User: What is the target, and where does the binder sit?

Advisor: The target is a eukaryotic AAA ATPase AAA+ lid domain-containing protein, possibly just one domain of it. The site is a mostly helical surface with nonpolar patches among charged residues, and a 72-residue minibinder lays two helices across it. Every structure and outcome here is predicted by computation, and none is measured.

User: The target sequence is MGRRRIDRKIEIPLPNEVARMEILKIHAQPIRKHGEIDYEAIVKLTEGFNGADLRNVCTEAGMFAIRDERDYCVQEDFLKGSRKLQDAKKHYDDV

The starting binder is EEEEEEAEEILEALDAMSDRVFKRMIPIMPEIRNNKNLSPDERAEARAAVDELEEENDEIIRLRFAVEADSQ

Folding the sequences together gives this model.
């Protein structure tokens, strides 16, 4: 039963701060932004996040801007998105 | 071992759904700029589309974290 498809049981390690910053920049790239975005601050709020979580931070940031009727994100939008996912993650980790 | 593969398949599916929500969100932002020329009914439709995406995204996030918590 050779399972080449299991493919060594890959668990990709969680990205470190440098990797998380790069992942955030990649996902934030298509989002119009106003002002400087301090990705380092966002990274500090995203400890334990994988790449999908970081994309969700950007998605939530976009949603915050849209709710405020803006076609651009600002730093606070990304910080709010990070906190929202952090709170959601804590809910399942604590229960 | 099959349980780990099933969780990975579920997470992969949820990741693809998240990607789709993100990609659908991006073009809505420039529509907000054009919102000034929309009728009240057209604005309501645009708002409903955003609300639908937010609801879908929130559910995906909830499910993904729940699966991750259960898979340890």
């Amino acid at each position: 039963m050779g399972r080449r498809r299991i493919d060594r049981k890959i668990e990709i390690p969680l990205p470190n701060e440098v990797a998380r910053m790069e992942i955030l920049k990649i996902h934030a790239q298509p989002i119009r932004k106003h002002g400087e975005i301090d990705y380092e601050a966002i990274v500090k709020l995203t400890e334990g996040f994988n790449g999908a979580d970081l994309r969700n931070v950007c998605t939530e940031a976009g949603m915050f801007a849209i709710r405020d009727e803006r076609d651009y994100c600002v730093q606070e939008d990304f910080l709010k998105g990070s906190r929202k996912l952090q709170d959601a993650k804590k809910h399942y980790d604590d229960v | 071992e099959e349980e780990e593969e099933e969780a990975e398949e579920i997470l992969e599916a949820l990741d693809a759904m998240s990607d789709r929500v993100f990609k659908r969100m991006i073009p809505i932002m420039p529509e907000i700029r054009n919102n000034k020329n929309l009728s009240p009914d057209e604005r309501a439709e645009a708002r409903a589309a955003v609300d639908e995406l937010e609801e879908e995204n929130d559910e995906i996030i909830r499910l993904r974290f729940a699966v991750e918590a259960d898979s340890q």

What does the binder mutation A66->Y do?

Advisor: A66, in the second helix, rests against the target's Y92. Predicted affinity is essentially unchanged, so the parent sequence, the best so far, stays. Tyrosine touches the same residue, and its extra bulk apparently adds little.

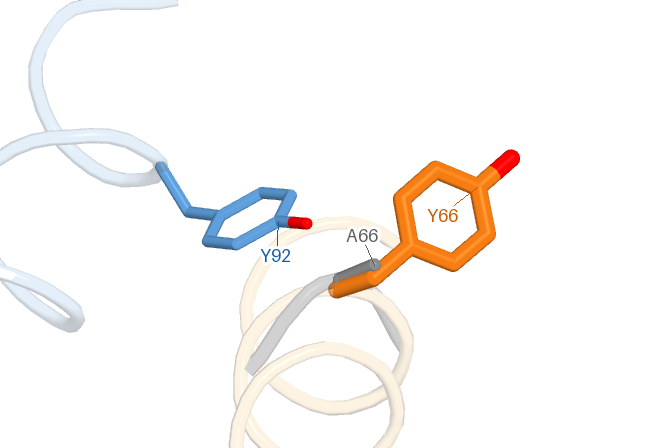
A66->Y beside the target's Y92, with the old side chain gray, the new one orange and target residues blue. Each close-up shows one of several predicted models, with close polar atoms joined by dashes; some don't hold up in repeat predictions, and the text doesn't count them.

User: What about E4->D/L53->G/N57->D?

Advisor: E4 has no steady contact, L53 touches the target's M63, and N57 hydrogen-bonds to the target's E60. The variant ranks far lower, with no reliable pose. Glycine may loosen the helix and remove packing, and aspartate may repel E60, but their effects cannot be separated.

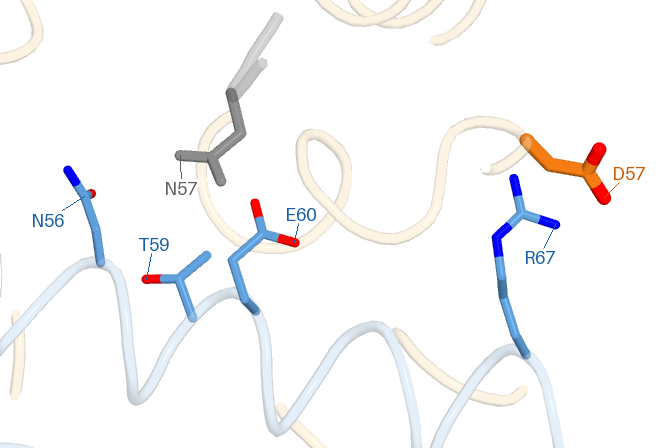
N57->D laid onto the earlier pose, near the target's N56, T59, E60 and R67.

User: And E1->S?

Advisor: E1, at the binder's N-terminus, makes no lasting target contact. Predicted affinity rises sharply, and this becomes the parent sequence. Serine makes none either, although the binder's F65 gains the target's L85. The contacts do not explain so large a gain.

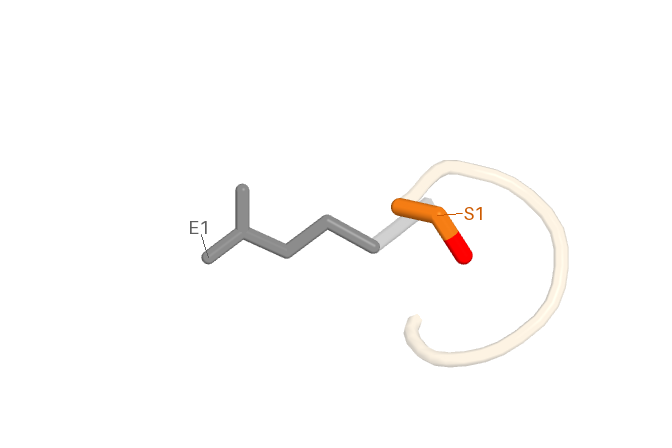
E1->S, with no target residue close enough to draw.

User: How does F65->W fare?

Advisor: F65, in the second helix, nestles among the target's D53, L85, A88, K89 and Y92. The variant is expected to be a much weaker binder and is dropped. Tryptophan keeps only K89 and Y92, suggesting that the larger ring fits poorly.

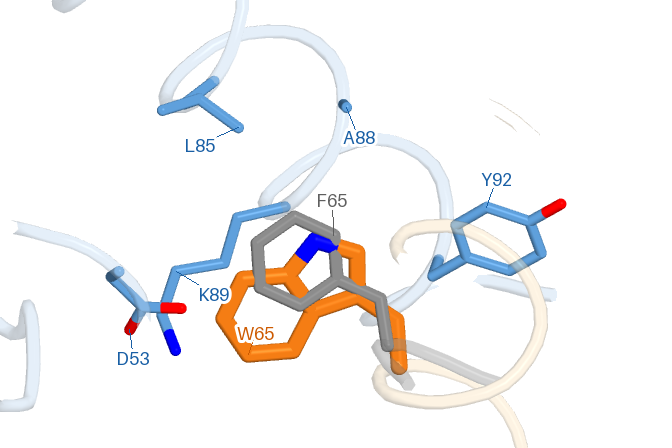
F65->W among the target's D53, L85, A88, K89 and Y92.

User: What happens with E12->D?

Advisor: E12, in the first helix, has no steady partner on the target. The design ranks about level, and the parent sequence stays. Aspartate keeps the charge and also finds no partner. The binder's D15 loses its salt bridge to the target's R55, at no evident cost.

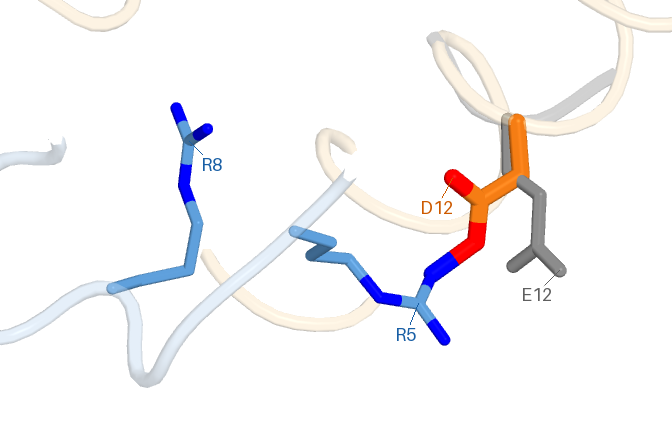
E12->D near the target's R5 and R8.

User: And S18->Q?

Advisor: S18, in the first helix, hydrogen-bonds to the target's N56. Predicted affinity falls steeply. Glutamine only grazes the target's A52, R55 and N56, and the binder's F22 loses the target's H27. A longer polar group may sit here without satisfying its hydrogen bonds.

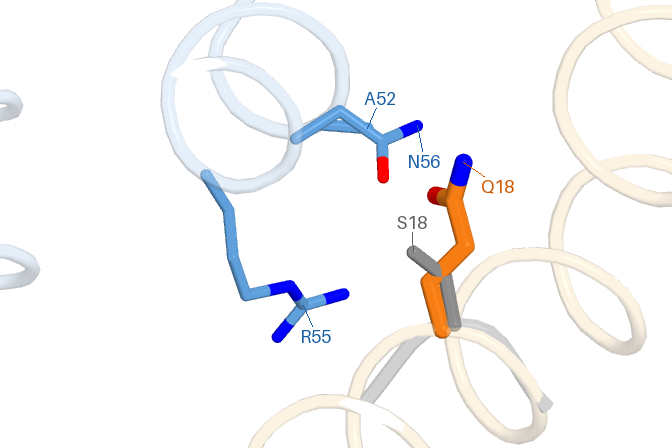
S18->Q near the target's A52, R55 and N56.

User: What does F22->W do?

Advisor: F22, in the first helix, lies against the target's H27, P30, R55 and T59. This variant ranks lower. Tryptophan also reaches the target's I31 and C58, but the binder's D15 and S18 lose their bonds to the target's R55 and N56. The bigger ring probably displaces its neighbors.

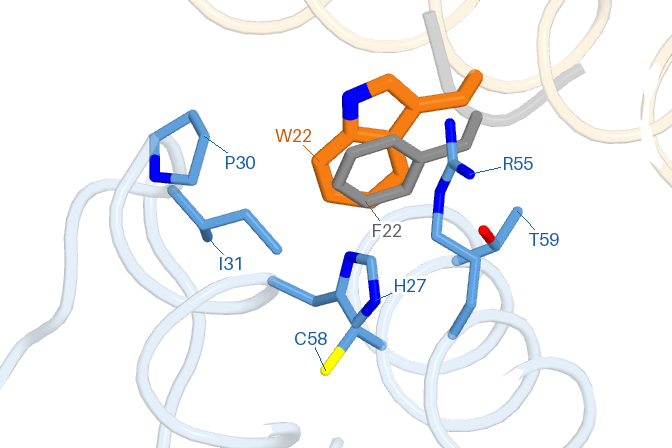
F22->W among the target's H27, P30, I31, R55, C58 and T59.

User: How about E12->L/R33->W/R62->Q?

Advisor: E12 has no steady contact, R33 forms a salt bridge with the target's D71 near the target's R32, and R62 leans on the target's Y92. A weaker binder is expected. L12 stays unengaged, W33 contacts the target's I66, E69 and R70, and Q62 makes a backbone hydrogen bond with Y92. Losing the D71 bridge may hurt, though this step does not isolate it.

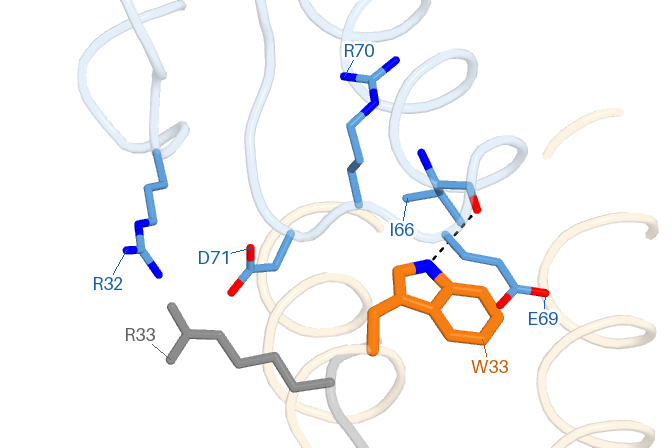
R33->W near the target's R32, I66, E69, R70 and D71.

User: And E12->R?

Advisor: The parent sequence's E12 holds nothing on the target. Predicted affinity holds steady, and the mutation is not kept. Arginine is equally unengaged, so charge here seems to matter little.

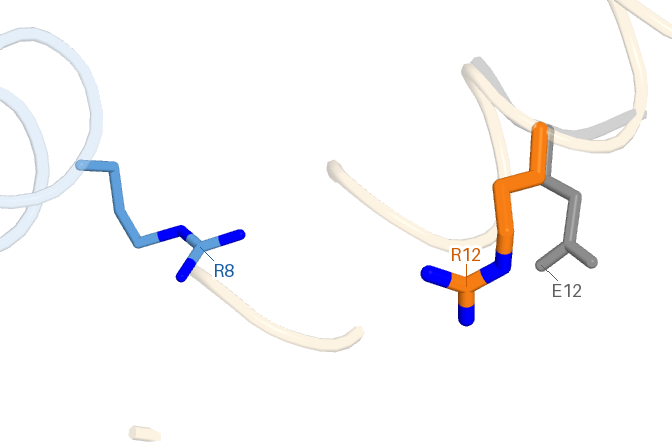
E12->R near the target's R8.

User: What about S18->D/A66->V/E68->Q?

Advisor: S18 hydrogen-bonds to the target's N56, and A66 touches the target's Y92. E68 hydrogen-bonds to the target's N50, close to the like-charged D53. The combination ranks far lower. D18 and V66 keep their partners, while Q68 only brushes N50. A partly buried charge at 18 or the weakened N50 contact could contribute, but neither is isolated.

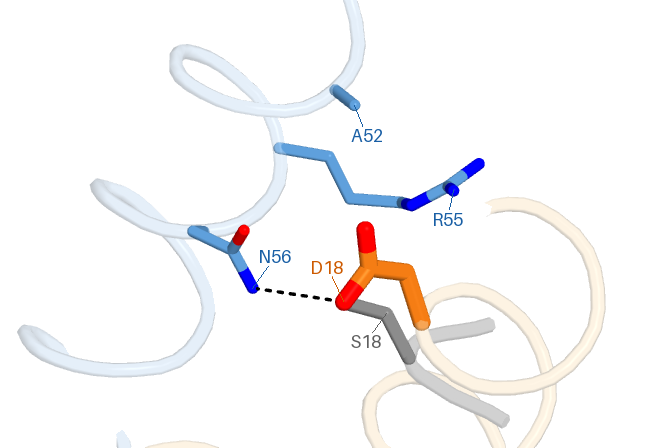
S18->D near the target's A52, R55 and N56.

User: And S18->E alone?

Advisor: It replaces the serine bonded to the target's N56. Predicted affinity falls. Glutamate keeps that bond and adds a salt bridge to the target's R55, yet the binder's F22 and I26 lose the target's H27 and I31, respectively. The new bridge may not repay the lost packing and the cost of shedding water.

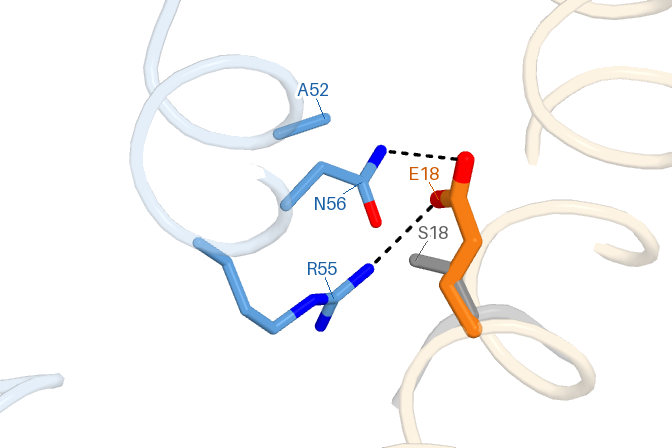
S18->E near the target's A52, R55 and N56.

User: What does L53->Y do?

Advisor: L53, in the second helix, sits against the target's M63. The variant is expected to be a weaker binder. Tyrosine still meets M63, but the binder's F22 and M25 lose the target's P30 and T59, respectively. The ring may shift the helices' seating.

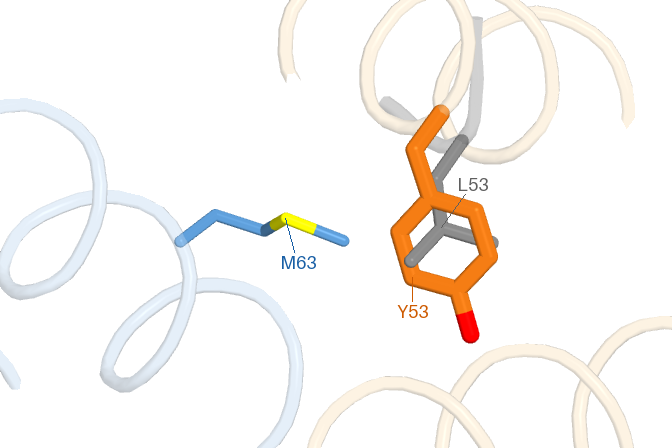
L53->Y beside the target's M63.

User: How does S18->L fare?

Advisor: Again the starting point is serine's hydrogen bond to the target's N56. The design ranks higher and becomes the parent sequence. Leucine touches the target's R55 and N56 only lightly, so contacts explain little. It favors helices and has no polar group to satisfy, which may set it apart from glutamine, aspartate and glutamate.

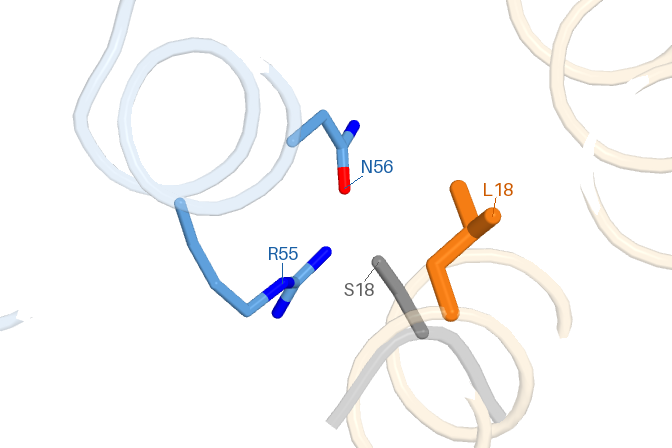
S18->L near the target's R55 and N56.

User: What about F65->W on this parent sequence?

Advisor: Here F65 touches the target's A88, K89 and Y92. Predicted affinity falls a long way. Tryptophan keeps all three and adds the target's L85, but the binder's F22 loses the target's H27 and R55. In both backgrounds, the larger ring seems hard to accommodate without changing the fit.

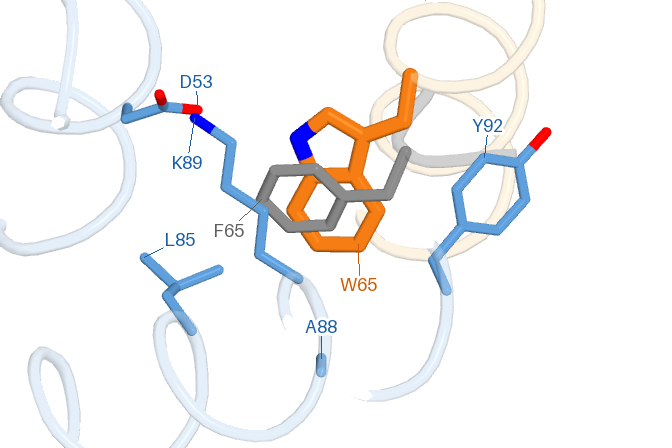
F65->W amid the target's D53, L85, A88, K89 and Y92.

User: And N57->H/R64->K/Q72->R?

Advisor: N57 hydrogen-bonds to the target's E60, R64 pairs with the target's D53, and the C-terminal Q72 has no steady contact. This is expected to be a stronger binder, and it becomes the parent sequence. H57 keeps E60 and adds packing against the target's N56 and T59. K64 preserves the D53 salt bridge, and R72 forms one with the target's D93. The added packing and charge pair may both help, but no single mutation can be credited.

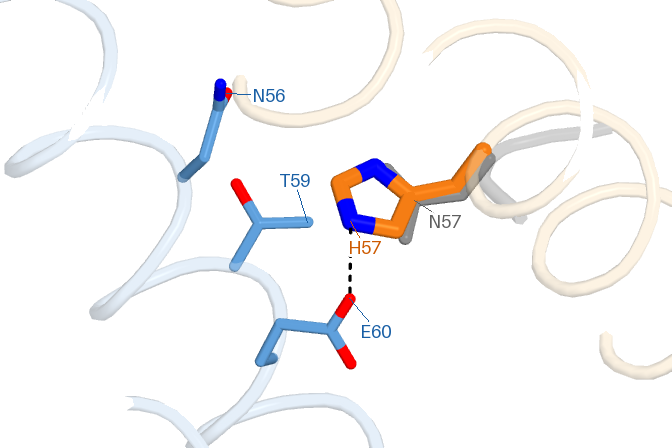
N57->H near the target's N56, T59 and E60.

User: What happens with M29->L?

Advisor: M29, in the first helix, spans the target's I31, G62, I66, D71 and Y72. The ranking hardly moves, and methionine stays. Leucine retains only I66 and D71, perhaps enough nonpolar cover for this patch.

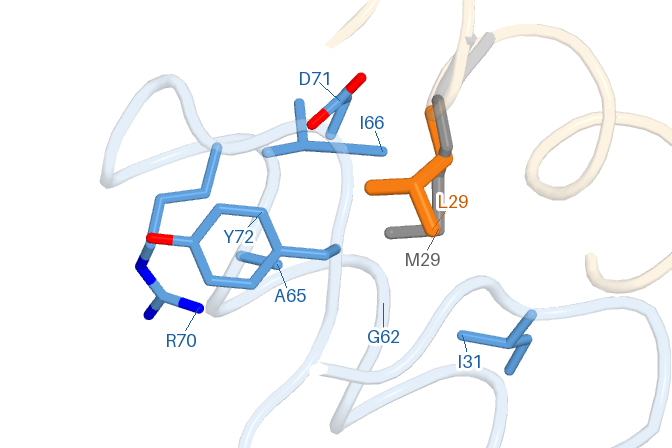
M29->L among the target's I31, G62, A65, I66, R70, D71 and Y72.

User: And A66->G?

Advisor: A66 touches the target's Y92. Predicted affinity stays about the same, and alanine remains. Glycine scarcely reaches Y92, so, as tyrosine also suggests, this contact probably contributes little.

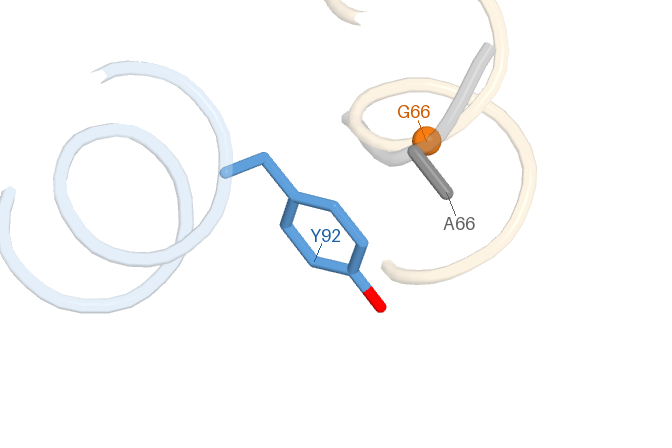
A66->G beside the target's Y92.

User: Which design is best overall?

Advisor: The one carrying E1->S/S18->L/N57->H/R64->K/Q72->R ranks far higher than the start, with a confidently predicted interface.

Its sequence is SEEEEEAEEILEALDAMLDRVFKRMIPIMPEIRNNKNLSPDERAEARAAVDELEEEHDEIIRLKFAVEADSR

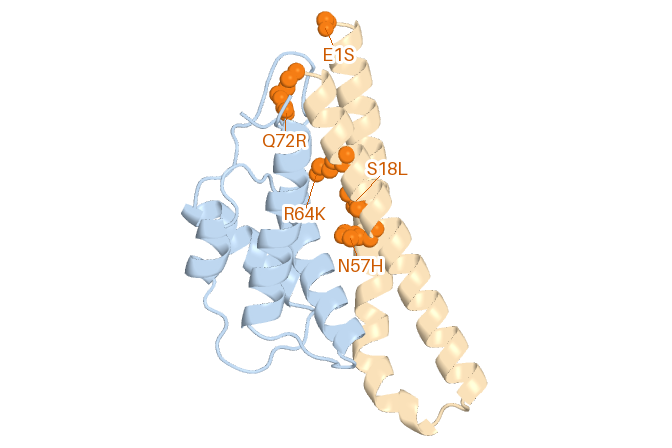
The final complex, with the target pale blue, the binder pale orange and side chains that differ from the start as orange spheres.

User: What does this target want from a binder?

Advisor: The predictions favor a nonpolar core, with phenylalanine at binder position 22 against the target's H27, R55 and T59, and at 65 against its L85, A88, K89 and Y92. Between them, the binder's M25, I26, M29, V50 and L53 cover the target's I31, M63 and I66, though most are never varied. Leucine is favored at 18, and serine at 1 for unclear reasons.

Around that core, the best model pairs the binder's D19, E54 and D58 with the target's R55, R67 and K84, and the binder's R33, K64 and R72 with the target's D71, D53 and D93. The binder's H57 hydrogen-bonds to the target's E60, and is favored as a set with K64 and R72.

Binder positions 12 and 66 look tolerant, and 29 accepts leucine. The predictions disfavor tryptophan at 22 or 65, tyrosine at 53, and glutamine or glutamate at 18, even when the new side chain adds contacts.